# Side-chain swaps in a minibinder against orotate phosphoribosyltransferase

The target is orotate phosphoribosyltransferase: MMDAEILERINRGIILRTGAYLTNDHFVLSSGRHAQEYVEKALATTEPAFTEGLGDVIAKHFAEEPIDLVLTTGYGASLLGHCVARAHPLRPRFIYAGKQRDESGVSYVALPRGFRQYFVGNPKVLIVEDIVTTGETVKELIKLVNSLGGTVVGIGTLWRRIRKVNFTFPFFTLVDREFPTYAPKNCPMCRRGIPINQEFLPEPGPQKSHRMKTGTN

The starting binder, and first template, is: GKEYSKEELMAQLRDIEAKTKELKKDPEPPDEEVLELTQQFLATDKRVMAHFKKTSPEESYKLRKLYAKVATLLFKFVLVLLYNIMMRAAAQ

Here is the predicted structure of the unmutated complex.
């Protein structure tokens, strides 16, 4: 007899406890939009007991799937993915792809040397991500698996921040939560004179128009 | 609203700690018991955060340690509860 309001209260309490979800402030997001809430994904995995518990839940969700490999990219996702692999009944291998940049600054994913051997025999792959925003990282991992002859059987995440993001594979997220954002000219925090939080300003990053070369490995 | 002393907050956290230790004895504790304890913790959490804003870190040191201990102890139960609630909601 649980309803959406109770689920919301529990989600907020857990997310606040990890320290990754910041509220009641004035943030500028990488999109240029403003928000009262912000997610700093690097903080989601700073407590080992939390990361282990989060991994246990993802492993529980996929416990009946025949999984040979857990694949991630990024530090936080890799910490979580290791915990997922360790907790899964079949004890799949944990492997990761590295995010790299070519000489022109274009980002891509590549396997460390020797990891290609684990794709012999069409392995079943679970992709693990910590926080899904646009889904581009997951899409790049799917492409990588397909190119190597593996089969993606699912995607497990902690948080889907943009609910319209979906995939054609079984998809699990512990938190499925989107928060309001505002164009700067329509921002209620600006109208109220609430100062912008300076600690979590978006970092300057490459624009999409900076694609000089396509990197491959 | 009501302000709570450090000692009152410590007592609230120790009650939650004791109840959580009882949950650990059951390999499949009832969701309703975990939910009730989770709601008790969330209410206590709000009170503790308000107290931290009004006190020095030295004064609140023991409270901070107990809070962290209790939160960590309860966390895995709350994750399983959240998962169970989500799966029931998705089935509807």

Every structure described here, and every gain or loss in binding, is a computed estimate rather than a measurement.

1. What does D31L do in the binder's second helix? Predicted affinity rises sharply. Asp31 has no steady partner, whereas Leu31 rests against the target's Asp3 and Leu7. A hydrophobic side chain probably suits this spot better than a negative charge near Asp3. Nearby binder residues also gain contacts with the target's Ile6, Arg9 and Ile10, though the third helix gives up some with Ile14 and Leu174. This mutant becomes the template.

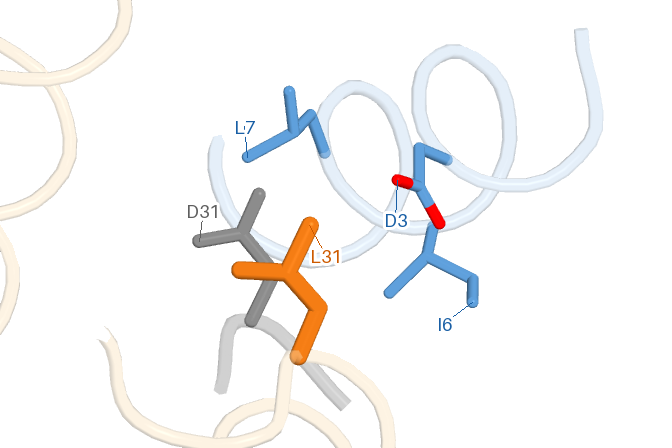
D31L near target Asp3, Ile6 and Leu7, with the old binder laid onto the new pose, the old side chain gray, the new one orange and target residues blue. Only one of the repeated predictions is pictured each time, with dashes for its possible hydrogen bonds; the text goes by what most predictions agree on, which may be fewer bonds.

2. How does D45S, farther along that helix, fare? It ranks worse than the template. Asp45 forms a salt bridge with the target's Arg17. Serine still touches that arginine and hydrogen-bonds to it, but a neutral hydroxyl seems an incomplete substitute for an opposite charge.

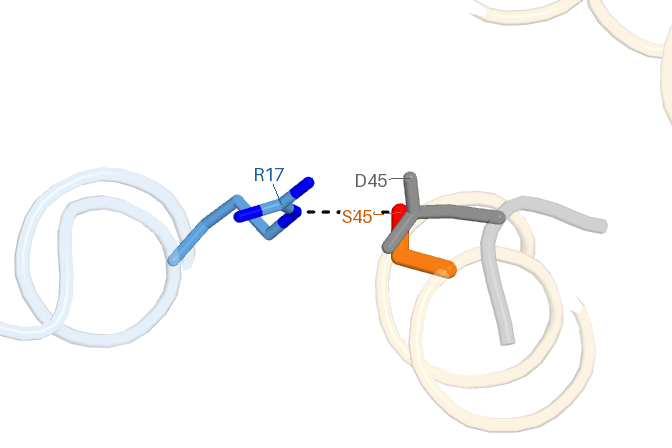
D45S beside the target's Arg17.

3. What happens with two aromatic swaps, L31W/L82Y? Predicted binding is greatly reduced. Trp31 trades the target's Leu7 for Ile6, while Tyr82, in the third helix, leaves Ile10, keeps Asn11 and reaches Leu7, Glu8 and Leu174. The binder's Glu32, Val34 and Leu35 all lose contacts. The larger rings may push the helices out of register, though either swap could be responsible.

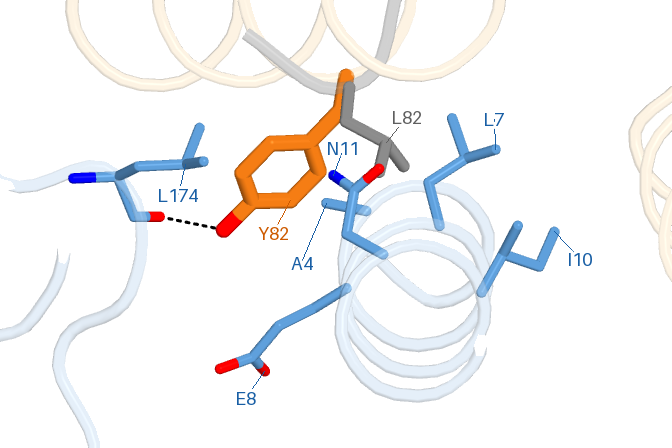
L82Y among target Ala4, Leu7, Glu8, Ile10, Asn11 and Leu174.

4. Where does L35I/M49F land? Far below the template in the computed ranking. Leu35 lies across the target's Ile6, Arg9 and Ile10, and isoleucine, which branches closer to the backbone, misses Arg9. Phe49 makes fuller contact with the target's Arg17 than methionine does, but the binder's Thr38 shifts from Ile14 to Ile10. Together the swaps may disturb how the second helix sits.

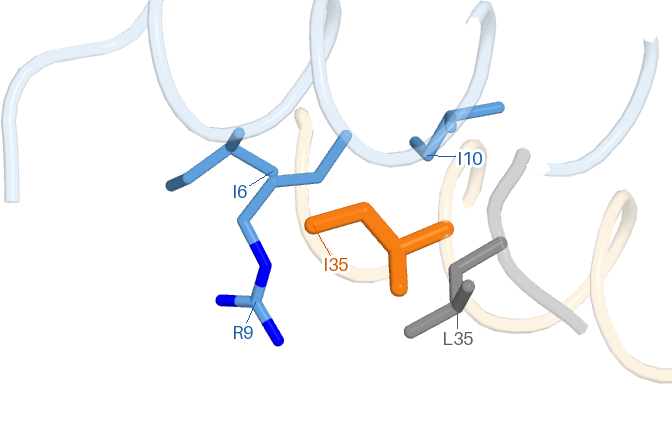
L35I with target Ile6, Arg9 and Ile10.

5. What is the effect of L79E in the third helix? Predicted affinity falls steeply. Leu79 fits against the target's Gly53 and Leu54, where glycine's lack of a side chain allows a close approach. The mutant cannot be placed reliably on the target, plausibly because burying a charge on this nonpolar patch is costly.

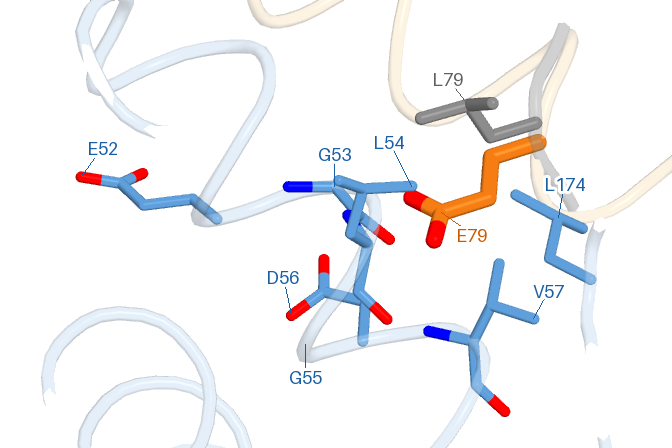
L79E laid onto the earlier design's pose, near target Gly53, Leu54 and Val57.

6. How does V80Y compare? It underperforms in silico. Tyr80 touches the target's Lys60 just as valine does, so the ring adds bulk without a new partner. Other contacts shift both ways, and the cost may lie partly in the binder's Phe75 parting from the target's Phe50.

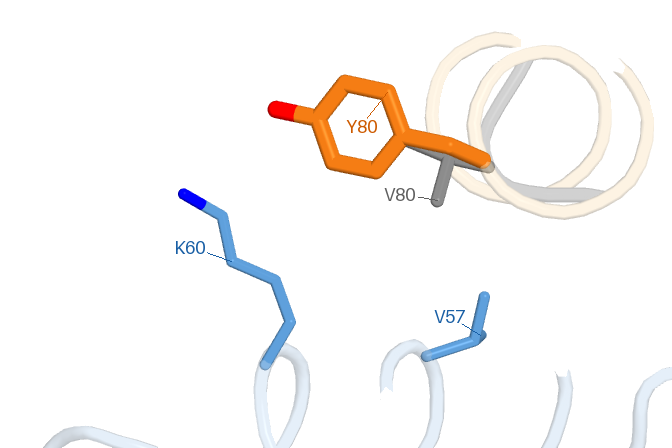
V80Y next to target Val57 and Lys60.

7. What comes of D45P/L82K? The mutant ranks far worse. Pro45 gives up the salt bridge and only grazes the target's Arg17, and proline also tends to disrupt helices. Lys82 keeps the target's Asn11 and gains Leu174, but loses leucine's hydrophobic contact with Ile10. Either swap could account for the drop.

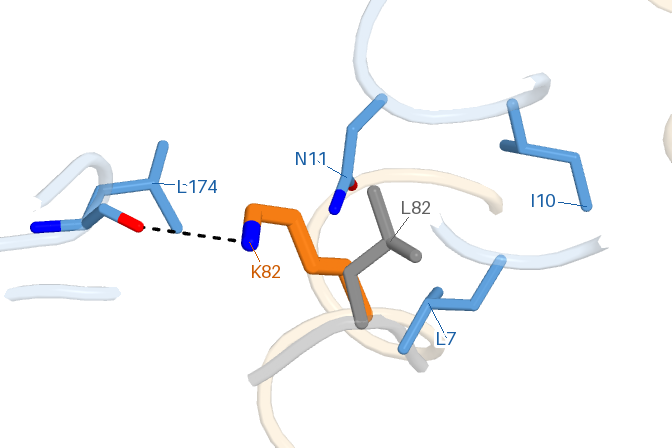
L82K among target Leu7, Ile10, Asn11 and Leu174.

8. Does M87R change the picture? Predicted binding is reduced. Met87 only brushes the target's His61, and arginine settles against it more fully, while the binder's Lys76 loses contact with the target's Asp56. These small shifts do not clearly explain the result.

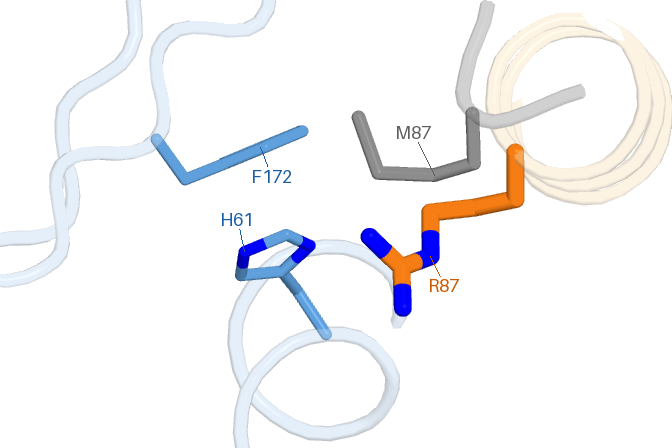
M87R beside target His61 and Phe172.

9. What if L79E is paired with a second-helix swap, as L35A/L79E? The pair underperforms badly in silico, and no trustworthy complex emerges. Alanine is probably too short to cover the target's Ile6, Arg9 and Ile10 as Leu35 does. However, replacing Leu79 at the target's Gly53 and Leu54 with glutamate is already very damaging alone, so alanine's share is unknown.

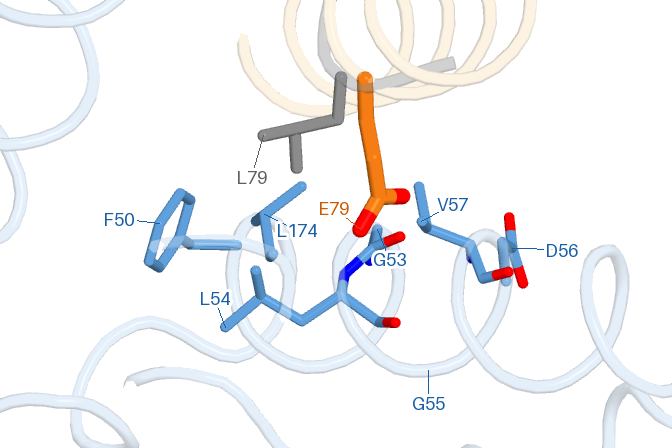
L79E superimposed on the earlier design's pose, with target Phe50, Gly53, Leu54 and Val57.

10. How do the smaller side chains of Y83N/M86V perform? Predicted affinity falls a long way. Tyr83 nestles among the target's Val57, Lys60, His61 and Phe172 and hydrogen-bonds to His61, while Met86 also touches Phe172. The mutant's placement is uncertain, but asparagine and valine likely lack the reach to fill this site.

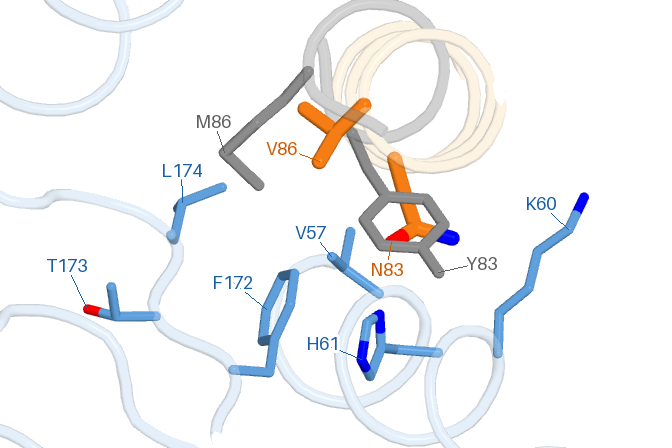
Y83N/M86V with target Val57, Lys60, His61 and Phe172.

11. And what about V80M/M86K? Predicted binding is improved. Where valine touches only the target's Lys60, flexible Met80 extends across Asp56, Val57 and Lys60. Lys86 exchanges methionine's contact with the target's Phe172 for a hydrogen bond to the backbone of Thr173. Broader packing, the new bond or both may help, and both swaps enter the template.

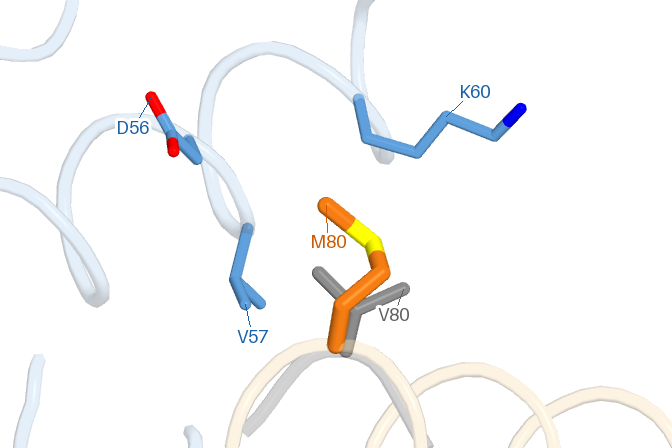
V80M alongside target Asp56, Val57 and Lys60.

12. What follows when F75E/Y83T replaces two aromatics? The mutant ranks much worse and has no dependable bound model. In the template, Phe75 covers the target's Ile14, Arg17 and Ala49, and Tyr83 occupies the site around His61. Glutamate and threonine presumably cannot supply the broad packing surfaces of those rings, although their separate effects are unresolved.

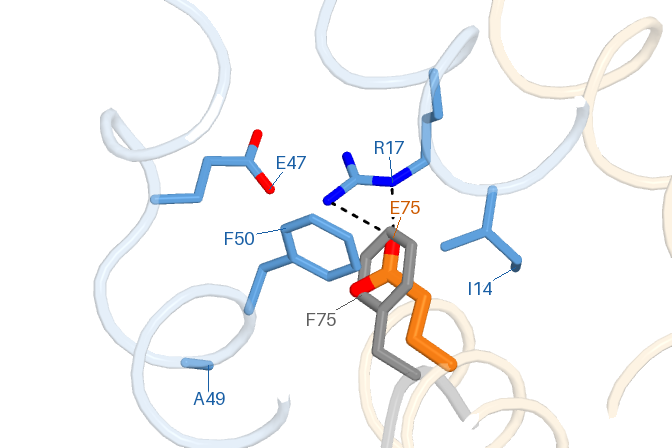
F75E near target Ile14, Arg17, Glu47, Ala49 and Phe50.

13. Which way does E32L/I85A move the prediction? It outperforms the template in silico. Leu32 has less contact with the target's Ile6 than glutamate does, and Ala85 touches Leu7 just as isoleucine does. The binder's Met87 gains contact with the target's His61, but the contacts offer no clear explanation. Both swaps are carried forward.

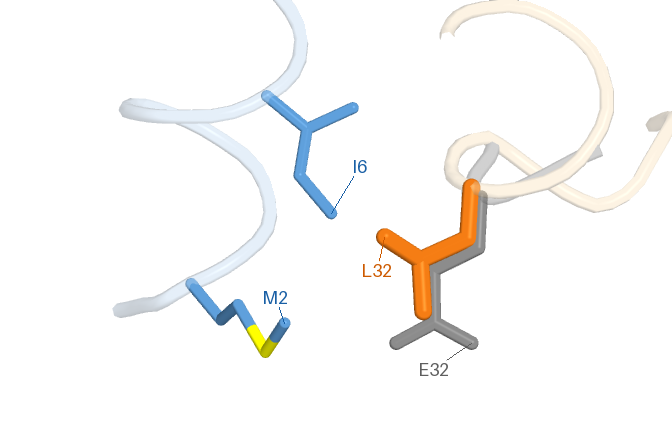
E32L with target Met2 and Ile6.

14. How does A71W/K86T turn out? Predicted binding is strongly reduced. Ala71 hardly reaches the target's Ala49, whereas tryptophan spreads over Glu47, Ala49 and Phe50. Thr86 loses lysine's hydrogen bond to Thr173 and the Phe172 contact it makes in this template. The binder's Leu31, Leu35 and Thr38 also lose contacts, so a wedging ring, a short threonine or both could be at fault.

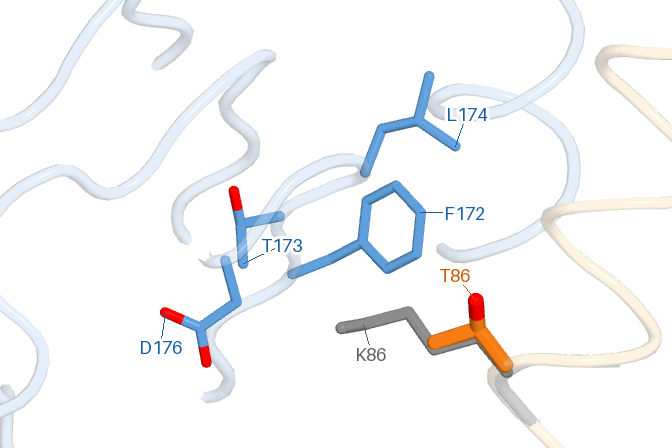
K86T near target Phe172, Thr173, Leu174 and Asp176.

15. What does L31I/D45Y bring? A large fall in predicted affinity. Ile31 retains the target's Ile6 and Leu7 but not Asp3, and Tyr45 merely skims Arg17, with no salt bridge. The binder's Val34 and Leu35 lose contacts too. The missing charge pair probably contributes, as D45S suggests, but isoleucine's shape may also matter.

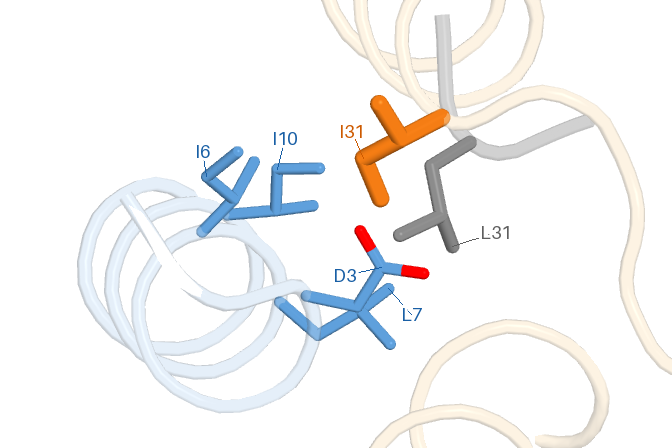
L31I among target Asp3, Ile6, Leu7 and Ile10.

16. Where does D45E/L74F stand against the template? It ranks better. Glu45 preserves the salt bridge to the target's Arg17, despite lying near the like-charged Glu47. Phe74 rests on the target's Ile14, which leucine scarcely reaches. Extra hydrophobic contact with the charge pair intact is a plausible reason, though neither swap is tested alone. Both join the template.

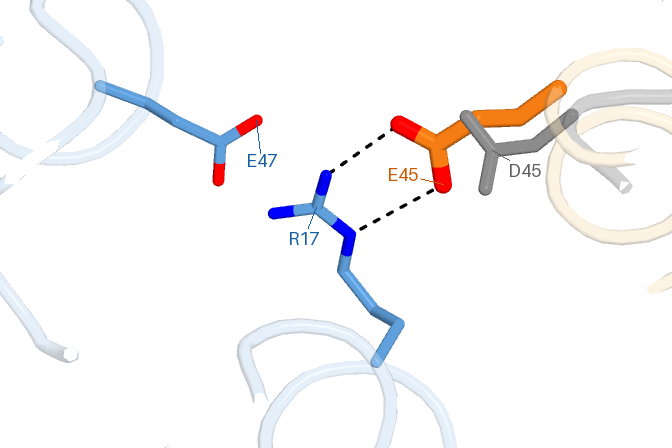
D45E with target Arg17 and Glu47.

17. What do the two arginines of L35R/Y83R do? They leave predicted binding greatly reduced. Arg35 still touches the target's Ile6 and Ile10, but puts a positive charge near Arg9, formerly a packing partner. Arg83 keeps the target's Val57 and Phe172 while losing Lys60 and His61, hydrogen bond included. Repulsion and poorer packing may both contribute.

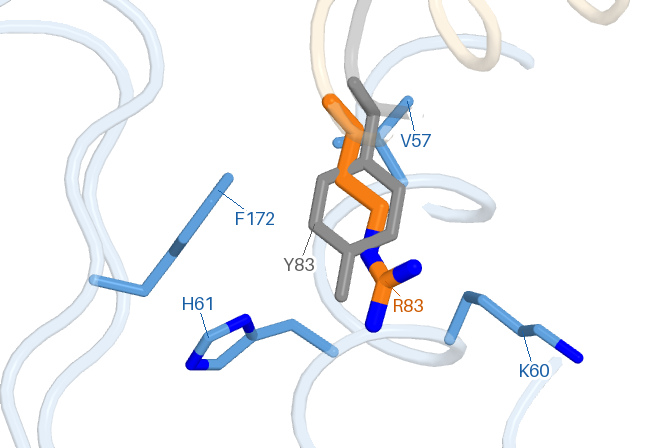
Y83R among target Val57, Lys60, His61 and Phe172.

The best design overall is mutant 16, which carries D31L/E32L/D45E/L74F/V80M/I85A/M86K. It ranks far better than the start, and its interface is predicted with confidence.

Its sequence is: GKEYSKEELMAQLRDIEAKTKELKKDPEPPLLEVLELTQQFLATEKRVMAHFKKTSPEESYKLRKLYAKVATLFFKFVLMLLYNAKMRAAAQ

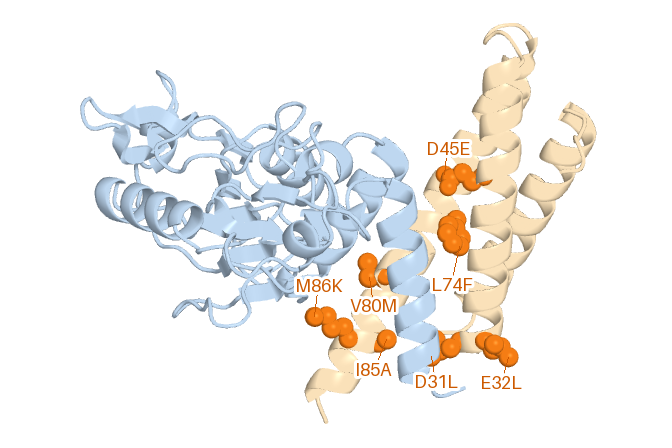
The whole final complex, with the target pale blue, the binder pale orange and side chains that differ from the start as orange spheres.

The predictions favor a binder that lays two largely hydrophobic helical faces on this target. In the binder's second helix, that means leucines at 31 and 35 against the target's stretch from Asp3 to Ile10, with Leu31 the one gain traced to a single swap. In the third, Phe74 and Phe75 cover the target's Ile14, Leu79 sits on Gly53 and Leu54, Leu82 meets Ile10, and Tyr83 fills the site by His61 and Phe172. Of these third-helix residues, only Leu79 is tested alone.

Around that core, the predictions favor an acidic side chain at binder position 45 to pair with the target's Arg17. They also favor, as a pair, a flexible methionine at 80 and a lysine at 86 that reaches the backbone of the target's Thr173.

They argue against charges at binder positions 35, 75, 79 and 82, against replacing Tyr83, and against losing the acid at 45. Added bulk also calls for care: Tyr80 and Arg87 each lower predicted affinity, and the mutants with tryptophan at 31 or 71 rank far worse despite making new contacts.